The target is a Tol-pal system-associated acyl-CoA thioesterase from Zetaproteobacteria: MTGFIHTLDIRIYYEDTDHGGVVYYANYLKFMERARTELLRTGGFEQDRIEDEYDIMFAVTEAHLRYLKPARFNDLIRIETRIAKVRGARILFHQQALHLPDERLLVDAQIHVASITRAGKVRRLPEELRAFFQKHADISKEAT

The starting binder is an antibody Fv, made of a VH and a VL chain: VH: EVQLVQSGAEVKKPGESLKISCKGSGYTITDYAIHWVRQAPGQRLEWMGSIFQKYSAIAYNQKFKDRFVFSLDTSVSTAYLQISSLKAEDTAVYYCARQDEEYLDYWGQGTTVTVSS VL: DIQMTQSPSSVSASVGDRVTITCSASQGIEKYLNWYQQKPGKAPKLLIYHASTLQSGVPSRFSGSGSGTDFTLTISSLQPEDFATYYCQYLFGMESTFGGGTKLEIK

A model of the two together, with the target as the first chain:
């Protein structure tokens, strides 16, 4: 295995789809948010504890998505998450949605995240969080 | 009852900037993506990009990613298109439109922008 | 990226005629093709979405068909108020491309 790629597999239900029977485009952003939350969990970082202990929440500041192919009811999709860059209070995620089992690319996304206080003020990442993100960014860079 | 009402016509000189507004009423503006479409005199419709503020999601036609900025102020239910460093080629009518599912169901009336020296 | 080619660029027809306008995608887009009518000085108006679904309030003489790469808009019996420019549009996710338009002129 080369590099770090976090994965989260999601079954598509009717509630995830529009009238055409395909995943409503905004729902990929929800799936990707779940995947980022689970990535933090792998490092022992429960997001509610982060908020309580550090007064840090994460906000998506900008998301750029390329919607390439649809997913449909009962598809299994995989959200792949890589950390592309960590800088101060900012994290750039590269996230992709793949259809399984064929790994066809459905959505490609660049997700910009900032660490903020509950009051909405930008705040630098606590060192242990920054180190966690930087370690995974370095591993992802080596894999490509 | 859904309406998108755009700001009035603008006459500008090259190098200036402007900000077009698109006020939504009769619905919750943050529940829908807003698209920007321009049409130069006598020309086709040209898709510029879209914003879905609820998710901080933005898509640009690559042609427009440098000088064109989309934003939305939820407190006044208004989307904005900001154009900087105006050029004569920016002379056009600019439309905002609401996306429902995979189509644009409501359109603003258009804002005519004239850029001339 | 996906390109939309619309033909003809203009058509001249009489009231009562059947008019067909075509739109081709550079690659498969399933049913994510919409049709708009635009009259001079006015914003576009949605006629048909998902290739063949008629928008509420649009007369039944308008119809759309096709899937994949080739799509048509048909006006079964042209009326004087149908004099306009018609655009096809691909829209999927948050990205879109318009066709070049077809100007419908009445003889």

The site spans a helical patch on the target (Tyr25, Ala26, Leu29, Lys30), a strand from Val60 to Tyr67, and loop residues from Asp18 to Tyr24 and from Leu68 to Arg72. At the start, CDR-H2 lies against the helix and pairs with the strand backbone, while CDR-H3 reaches Asp18, His19 and Tyr25. CDR-L3 covers the end of the strand and the loop after it, and CDR-L1 meets Arg72.

Binder residues carry the label VH or VL, and unlabelled residues belong to the target. Numbering is sequential along each chain and follows no antibody scheme. Every structure and every effect on binding here is a computed prediction, with no measurement behind it.

Problem: After VH Ile58Leu + VH Leu104Phe + VL Glu30Trp, is the starting binder predicted to hold the target more or less avidly?

Solution: More avidly, the prediction says. In CDR-H2, VH Leu58 keeps the backbone pairing with Ala63 and rests against Glu62 and His64, though a backbone hydrogen bond to His64 is lost. In CDR-L1, VL Trp30 trades a salt bridge with Arg72 for packing against it, which suits a broad ring beside a flat guanidinium group. VH position 104 has no lasting target contact before or after, and VL Tyr32 newly meets Val22. Added packing may explain the gain, but no single replacement can claim it. All three carry forward as the running best.

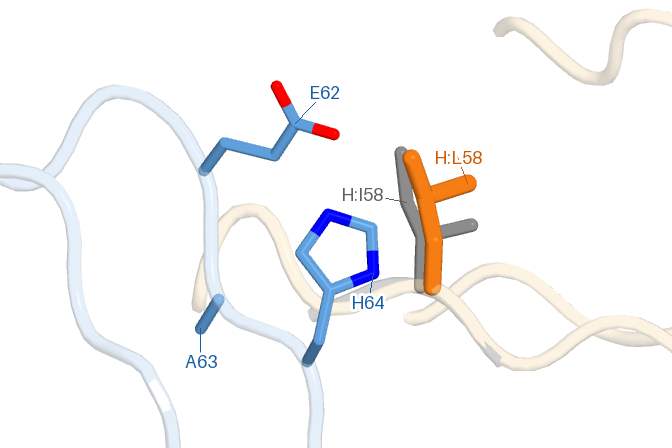
VH Ile58Leu beside Glu62, Ala63 and His64, with the old side chain gray, the new one orange and the target's residues blue. Here and below, any dashes link polar atoms that lie close in one sampled model; the description keeps to bonds found in a majority of the models.

Problem: Plainly put, is VH Glu101Asp expected to help or harm binding?

Solution: It is expected to harm it. In CDR-H3, VH Glu101 lies against Asp18 and His19 and hydrogen bonds to both the backbone and side chain of His19. Aspartate, one methylene shorter, loses the His19 contacts yet stays near the negative charge of Asp18. It probably keeps the cost of an acid here without the reach that pays for it. The running best keeps glutamate.

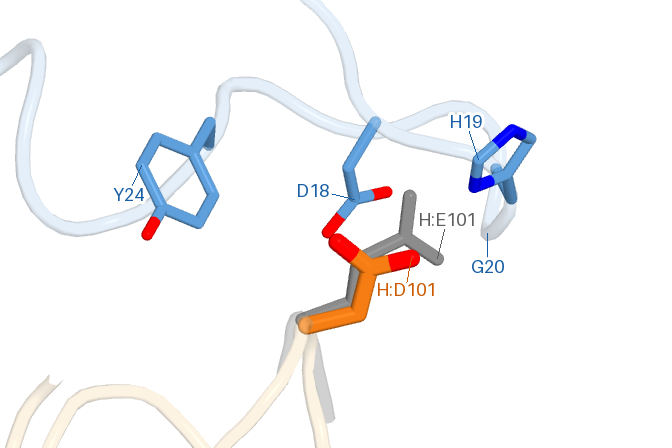
VH Glu101Asp with the target's Asp18, His19, Gly20 and Tyr24.

Problem: If the running best carried VH Tyr55Phe + VH Leu58Met + VL Phe92Tyr, would its predicted binding get stronger?

Solution: No, it is predicted to weaken greatly. In the running best, VH Tyr55 covers Ala26, Leu29 and Lys30 on the helix, VH Leu58 lies along the strand, and VL Phe92 sits against Tyr67 through Pro70. Each replacement looks conservative, yet the variant cannot be placed reliably on the target, so no new contacts show which is responsible. None is kept.

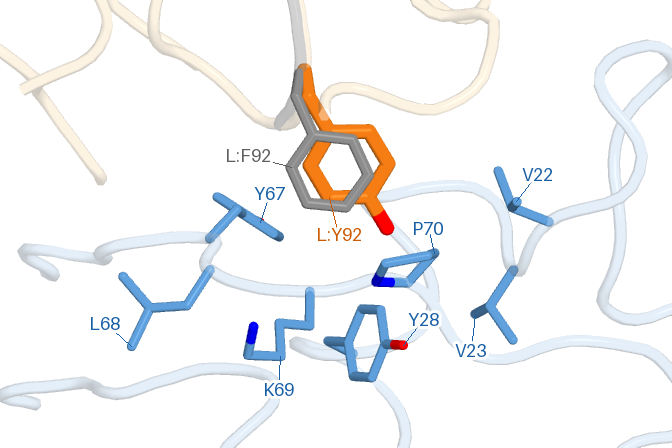
VL Phe92Tyr, laid onto the earlier design's pose, among Val22, Tyr28 and Tyr67 through Pro70.

Problem: With VH Tyr55Glu + VH Ala57Ser + VH Leu58Phe, does the modelled binder grip more or less avidly?

Solution: Far less avidly, as modelled, and no dependable binding arrangement emerges. This round puts a charge where VH Tyr55 meets the helix, a hydroxyl where VH Ala57 grazes Leu29, Ala63 and Leu65, and a larger side chain where VH Leu58 meets Glu62 and His64. Polar groups may suit the largely nonpolar surface poorly, but the three effects cannot be separated. The running best stands.

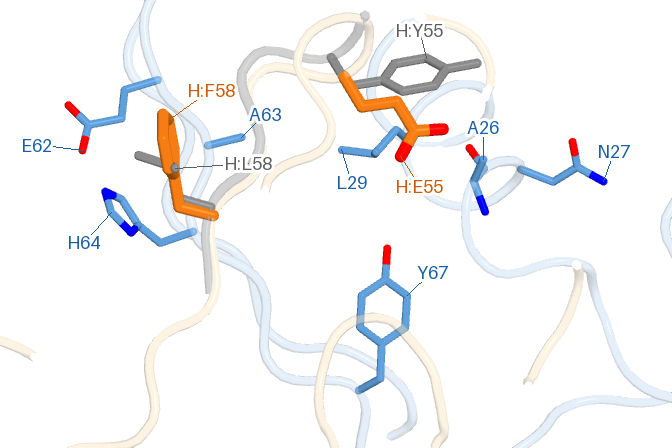
VH Tyr55Glu + VH Leu58Phe, laid onto the earlier design's pose, near Ala26, Leu29, Glu62 and His64.

Problem: Does VL Phe92Trp help or harm computed binding?

Solution: It harms computed binding. In CDR-L3, tryptophan keeps the phenylalanine's contacts with Tyr67, Lys69 and Pro70, loses Leu68, and reaches Val22 and Tyr28. The wider reach does not explain the decline, though the larger ring may fit less comfortably. Touching more of the target is no guarantee of improvement, and VL Phe92 stays.

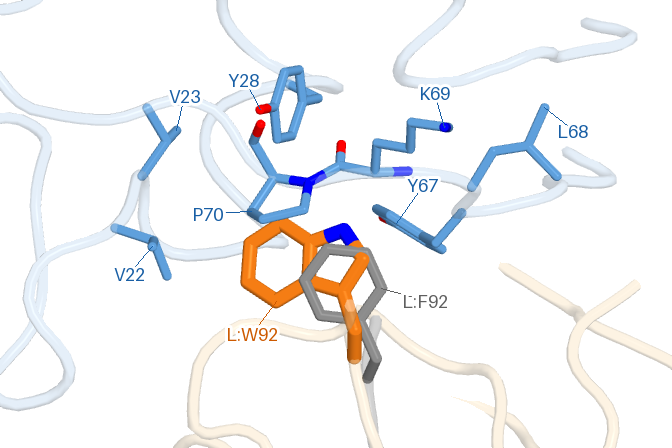
VL Phe92Trp among Val22, Tyr28, Tyr67, Leu68, Lys69 and Pro70.

Problem: Would VH Tyr55Asp be expected to strengthen binding?

Solution: No, binding is expected to become much weaker, and the binder's position turns uncertain. Because this replacement comes alone, it shows that VH position 55 matters in itself. Tyrosine offers a broad ring to Ala26, Leu29 and Lys30, whereas aspartate is short and costly to strip of water. Any attraction to Lys30 apparently fails to compensate, so the tyrosine remains.

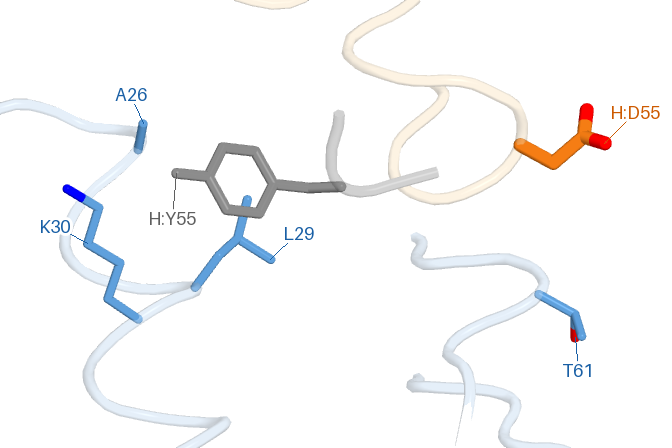
VH Tyr55Asp, laid onto the earlier design's pose, with Ala26, Leu29, Lys30 and Thr61.

Problem: After VH Tyr55Trp + VH Ala57Arg + VH Glu101Thr, should we predict more avid binding or less?

Solution: Much less avid binding is predicted, with no trustworthy model of the complex. Tryptophan may be too bulky against the helix, arginine may crowd the place where VH Ala57 skims the target, and threonine is probably too short to reproduce the bonds from VH Glu101 to His19. Any of these could contribute, and all three replacements are dropped.

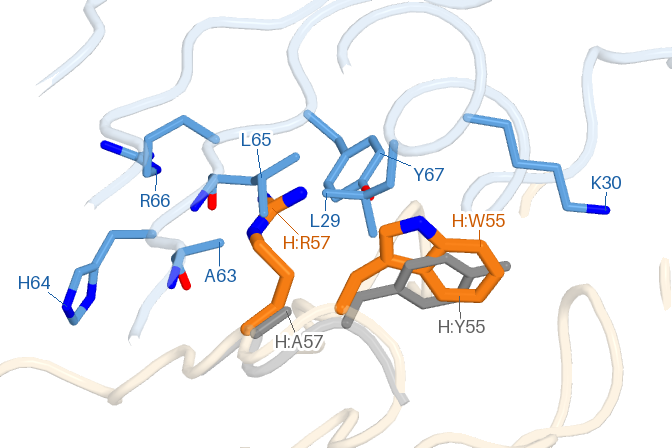
VH Tyr55Trp + VH Ala57Arg, laid onto the earlier design's pose, near Leu29, Lys30 and Ala63 through Tyr67.

Problem: Is VH Ser56Val a help or a harm to predicted binding?

Solution: Neither, really, as predicted binding is about the same. VH Ser56 touches Val60 and hydrogen bonds to its backbone. Valine gives up that bond but lies against Val60, Thr61 and Glu62, and the backbone pairing with Ala63 survives. Extra packing from a residue well suited to strands plausibly offsets the lost bond. With nothing gained, the running best keeps serine.

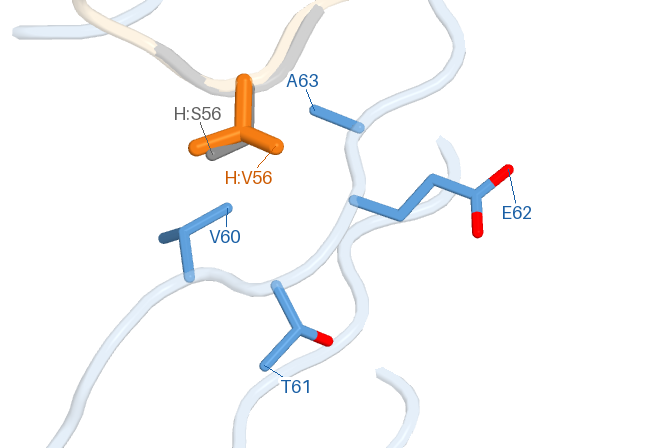
VH Ser56Val along Val60, Thr61, Glu62 and Ala63.

Problem: If the binder carried VH Tyr55Lys, would its modelled binding get stronger?

Solution: No, modelled binding weakens sharply, and the variant finds no convincing place on the target. Lysine removes the ring from Ala26 and Leu29 and would bring a positive charge near Lys30. Since aspartate also fares badly, the sign of the charge is unlikely to be the whole story. This patch more probably prefers an uncharged ring, and VH Tyr55 is retained.

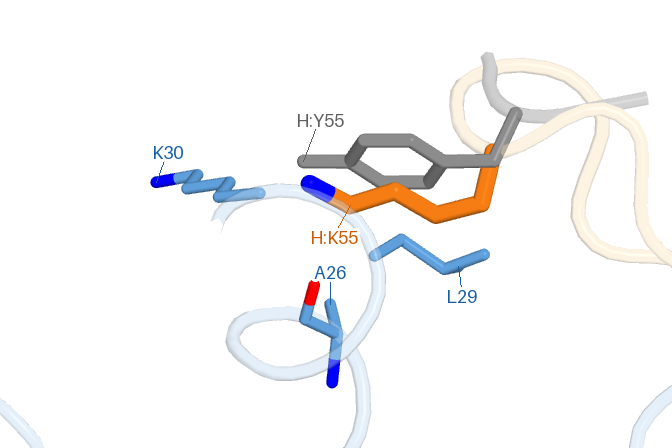
VH Tyr55Lys, laid onto the earlier design's pose, facing Ala26, Leu29 and Lys30.

Problem: Does VH Phe52Ile + VH Ser56Glu + VH Gln99Asp make computed binding more avid or less?

Solution: Far less avid, by computation, and the new contacts cannot be read with confidence. In the running best, VH Phe52 and VH Gln99 both press on Tyr25, with the phenylalanine also meeting Ala26. This round may thin that packing while putting an acid at VH position 56, near Glu62. Neither explanation is tested alone, and the running best is unchanged.

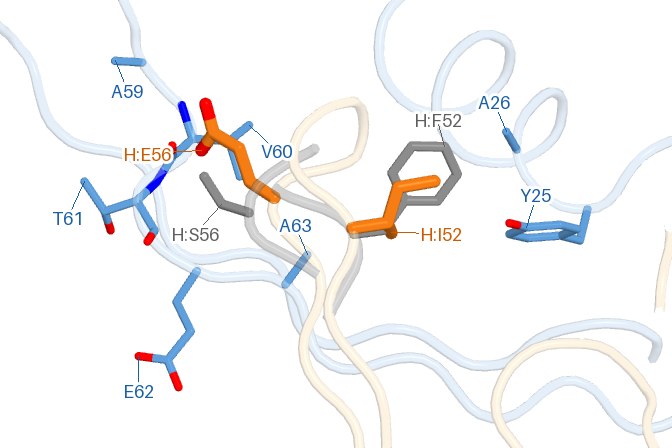
VH Ser56Glu + VH Phe52Ile, laid onto the earlier design's pose, with Tyr25, Ala26 and Ala59 through Ala63.

Problem: Does the prediction say VL Trp30Gln helps or harms?

Solution: Harms, according to the prediction. VL Trp30 rests against Arg72, whereas glutamine only brushes Pro70 and Arg72. A smaller, flexible amide probably cannot supply the surface that the indole ring offers this loop. That supports keeping tryptophan, although it does not tell us how much of the first round's gain comes from it.

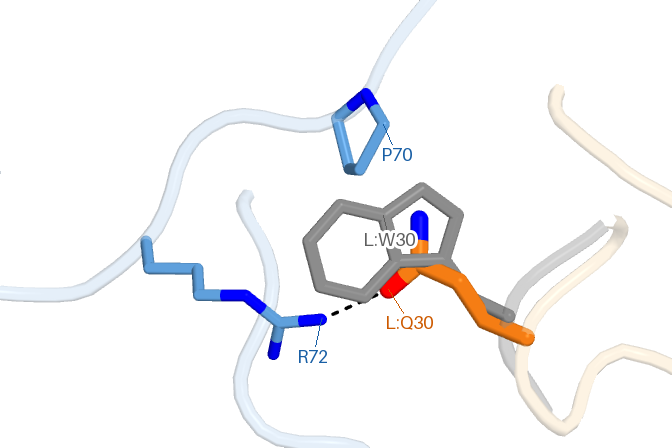
VL Trp30Gln beside Pro70 and Arg72.

Problem: Would VH Asp31Asn + VH Glu101Leu + VH Glu102Pro give stronger predicted binding?

Solution: No, predicted binding is far weaker, with no reliable placement of the binder. VH Asp31 only grazes Tyr24, while VH Glu101 and VH Glu102 both sit near Asp18, so removing their charges might seem attractive. But a leucine side chain cannot hydrogen bond to His19, and proline may reshape CDR-H3. Such costs may outweigh any relief from repulsion. Nothing carries forward from this round.

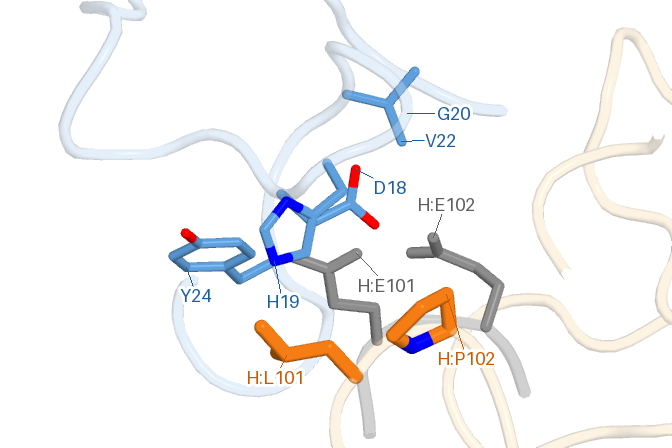
VH Glu101Leu + VH Glu102Pro with Asp18, His19, Gly20, Val22 and Tyr24.

Problem: After VL Tyr32Phe, is the binder expected to bind more or less avidly?

Solution: Much more avidly, the prediction says. In CDR-L1, VL Tyr32 contacts Val22 and Pro70, and phenylalanine keeps only Val22. Nearby, VL Trp30 shifts from Arg72 to Lys69. These contacts alone do not explain so large a gain. Removing the hydroxyl may spare a polar group an awkward nonpolar setting, or let the loop settle differently. This variant becomes the running best.

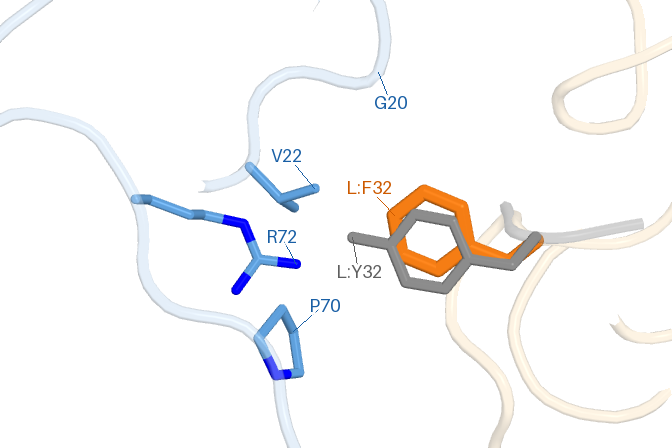
VL Tyr32Phe among Gly20, Val22, Pro70 and Arg72.

Problem: Taken together, does VH Ala33Phe + VH Ala57Ile + VL Glu95Gln help or harm modelled binding?

Solution: It harms modelled binding severely, leaving the arrangement of the complex in doubt. VH Ala33 sits against Tyr25, and VH Ala57 lightly touches Ala63 and Leu65, so larger side chains may lack room. Glutamine also cannot keep the salt bridge from VL Glu95 to Arg66. Crowding and lost charge pairing are both plausible, and the running best takes none of these replacements.

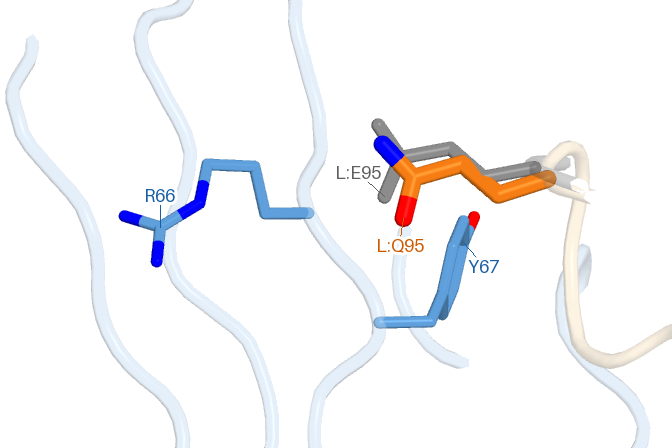
VL Glu95Gln beside Arg66 and Tyr67.

Problem: If the running best carried VH Asp31Ser + VH Glu101Asp + VL Phe92Tyr, would computed binding get stronger?

Solution: No, computed binding weakens instead. VH Ser31 grazes Tyr24 as the aspartate does, and VL Tyr92 keeps the contacts with Tyr67, Lys69 and Pro70. VH Asp101 stays near Asp18 and bonds to the His19 backbone, but loses the packing and side-chain hydrogen bond with His19. VL Trp30 also returns from Lys69 to Arg72. The shorter acid is a likely contributor, given its earlier result alone, though the others may share the blame. The running best stands.

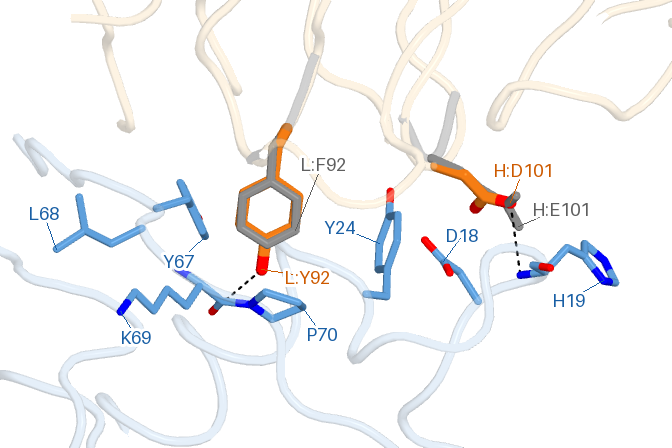
VH Glu101Asp + VL Phe92Tyr with Asp18, His19, Tyr24 and Tyr67 through Pro70.

The best design overall carries VH Ile58Leu + VH Leu104Phe + VL Glu30Trp + VL Tyr32Phe. It is predicted to bind far better than the start, and its interface is modelled with confidence.

Its sequence is: VH: EVQLVQSGAEVKKPGESLKISCKGSGYTITDYAIHWVRQAPGQRLEWMGSIFQKYSALAYNQKFKDRFVFSLDTSVSTAYLQISSLKAEDTAVYYCARQDEEYFDYWGQGTTVTVSS VL: DIQMTQSPSSVSASVGDRVTITCSASQGIWKFLNWYQQKPGKAPKLLIYHASTLQSGVPSRFSGSGSGTDFTLTISSLQPEDFATYYCQYLFGMESTFGGGTKLEIK

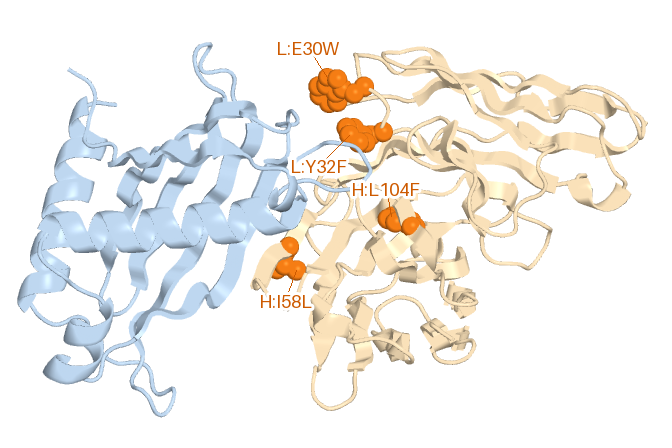
The whole final complex, with the target pale blue, the binder pale orange and the side chains that differ from the start as orange spheres.

What, then, does this target want from a binder? At the helix, the predictions favor uncharged packing, with VH Tyr55 over Ala26 and Leu29, and VH Ala33, VH Phe52 and VH Gln99 around Tyr25, although those three are never varied alone. Along the strand, the favored design pairs the backbone of VH positions 56 and 58 with Ala63, with serine or valine serving at the first and leucine at the second. VL Glu95 supplies an acid for Arg66.

At the loops, the predictions favor a glutamate at VH position 101, long enough to engage His19 despite nearby Asp18. They also favor a set of aromatic rings: VL Phe32 on Val22, which is the clearest single gain, VL Trp30 on Lys69 and Pro70, and VL Phe92 on Tyr67, Lys69 and Pro70. VL Lys31 and VL His50 complete the modelled interface at Gly20.

The predictions argue most directly against a charge at VH position 55, a shorter acid at VH position 101, glutamine at VL position 30, a ring hydroxyl at VL position 32 and tryptophan at VL position 92. More tentatively, since the evidence comes from combined replacements, they also disfavor enlarging VH Ala33 or VH Ala57 and removing the acids at VH positions 101 and 102 or VL position 95.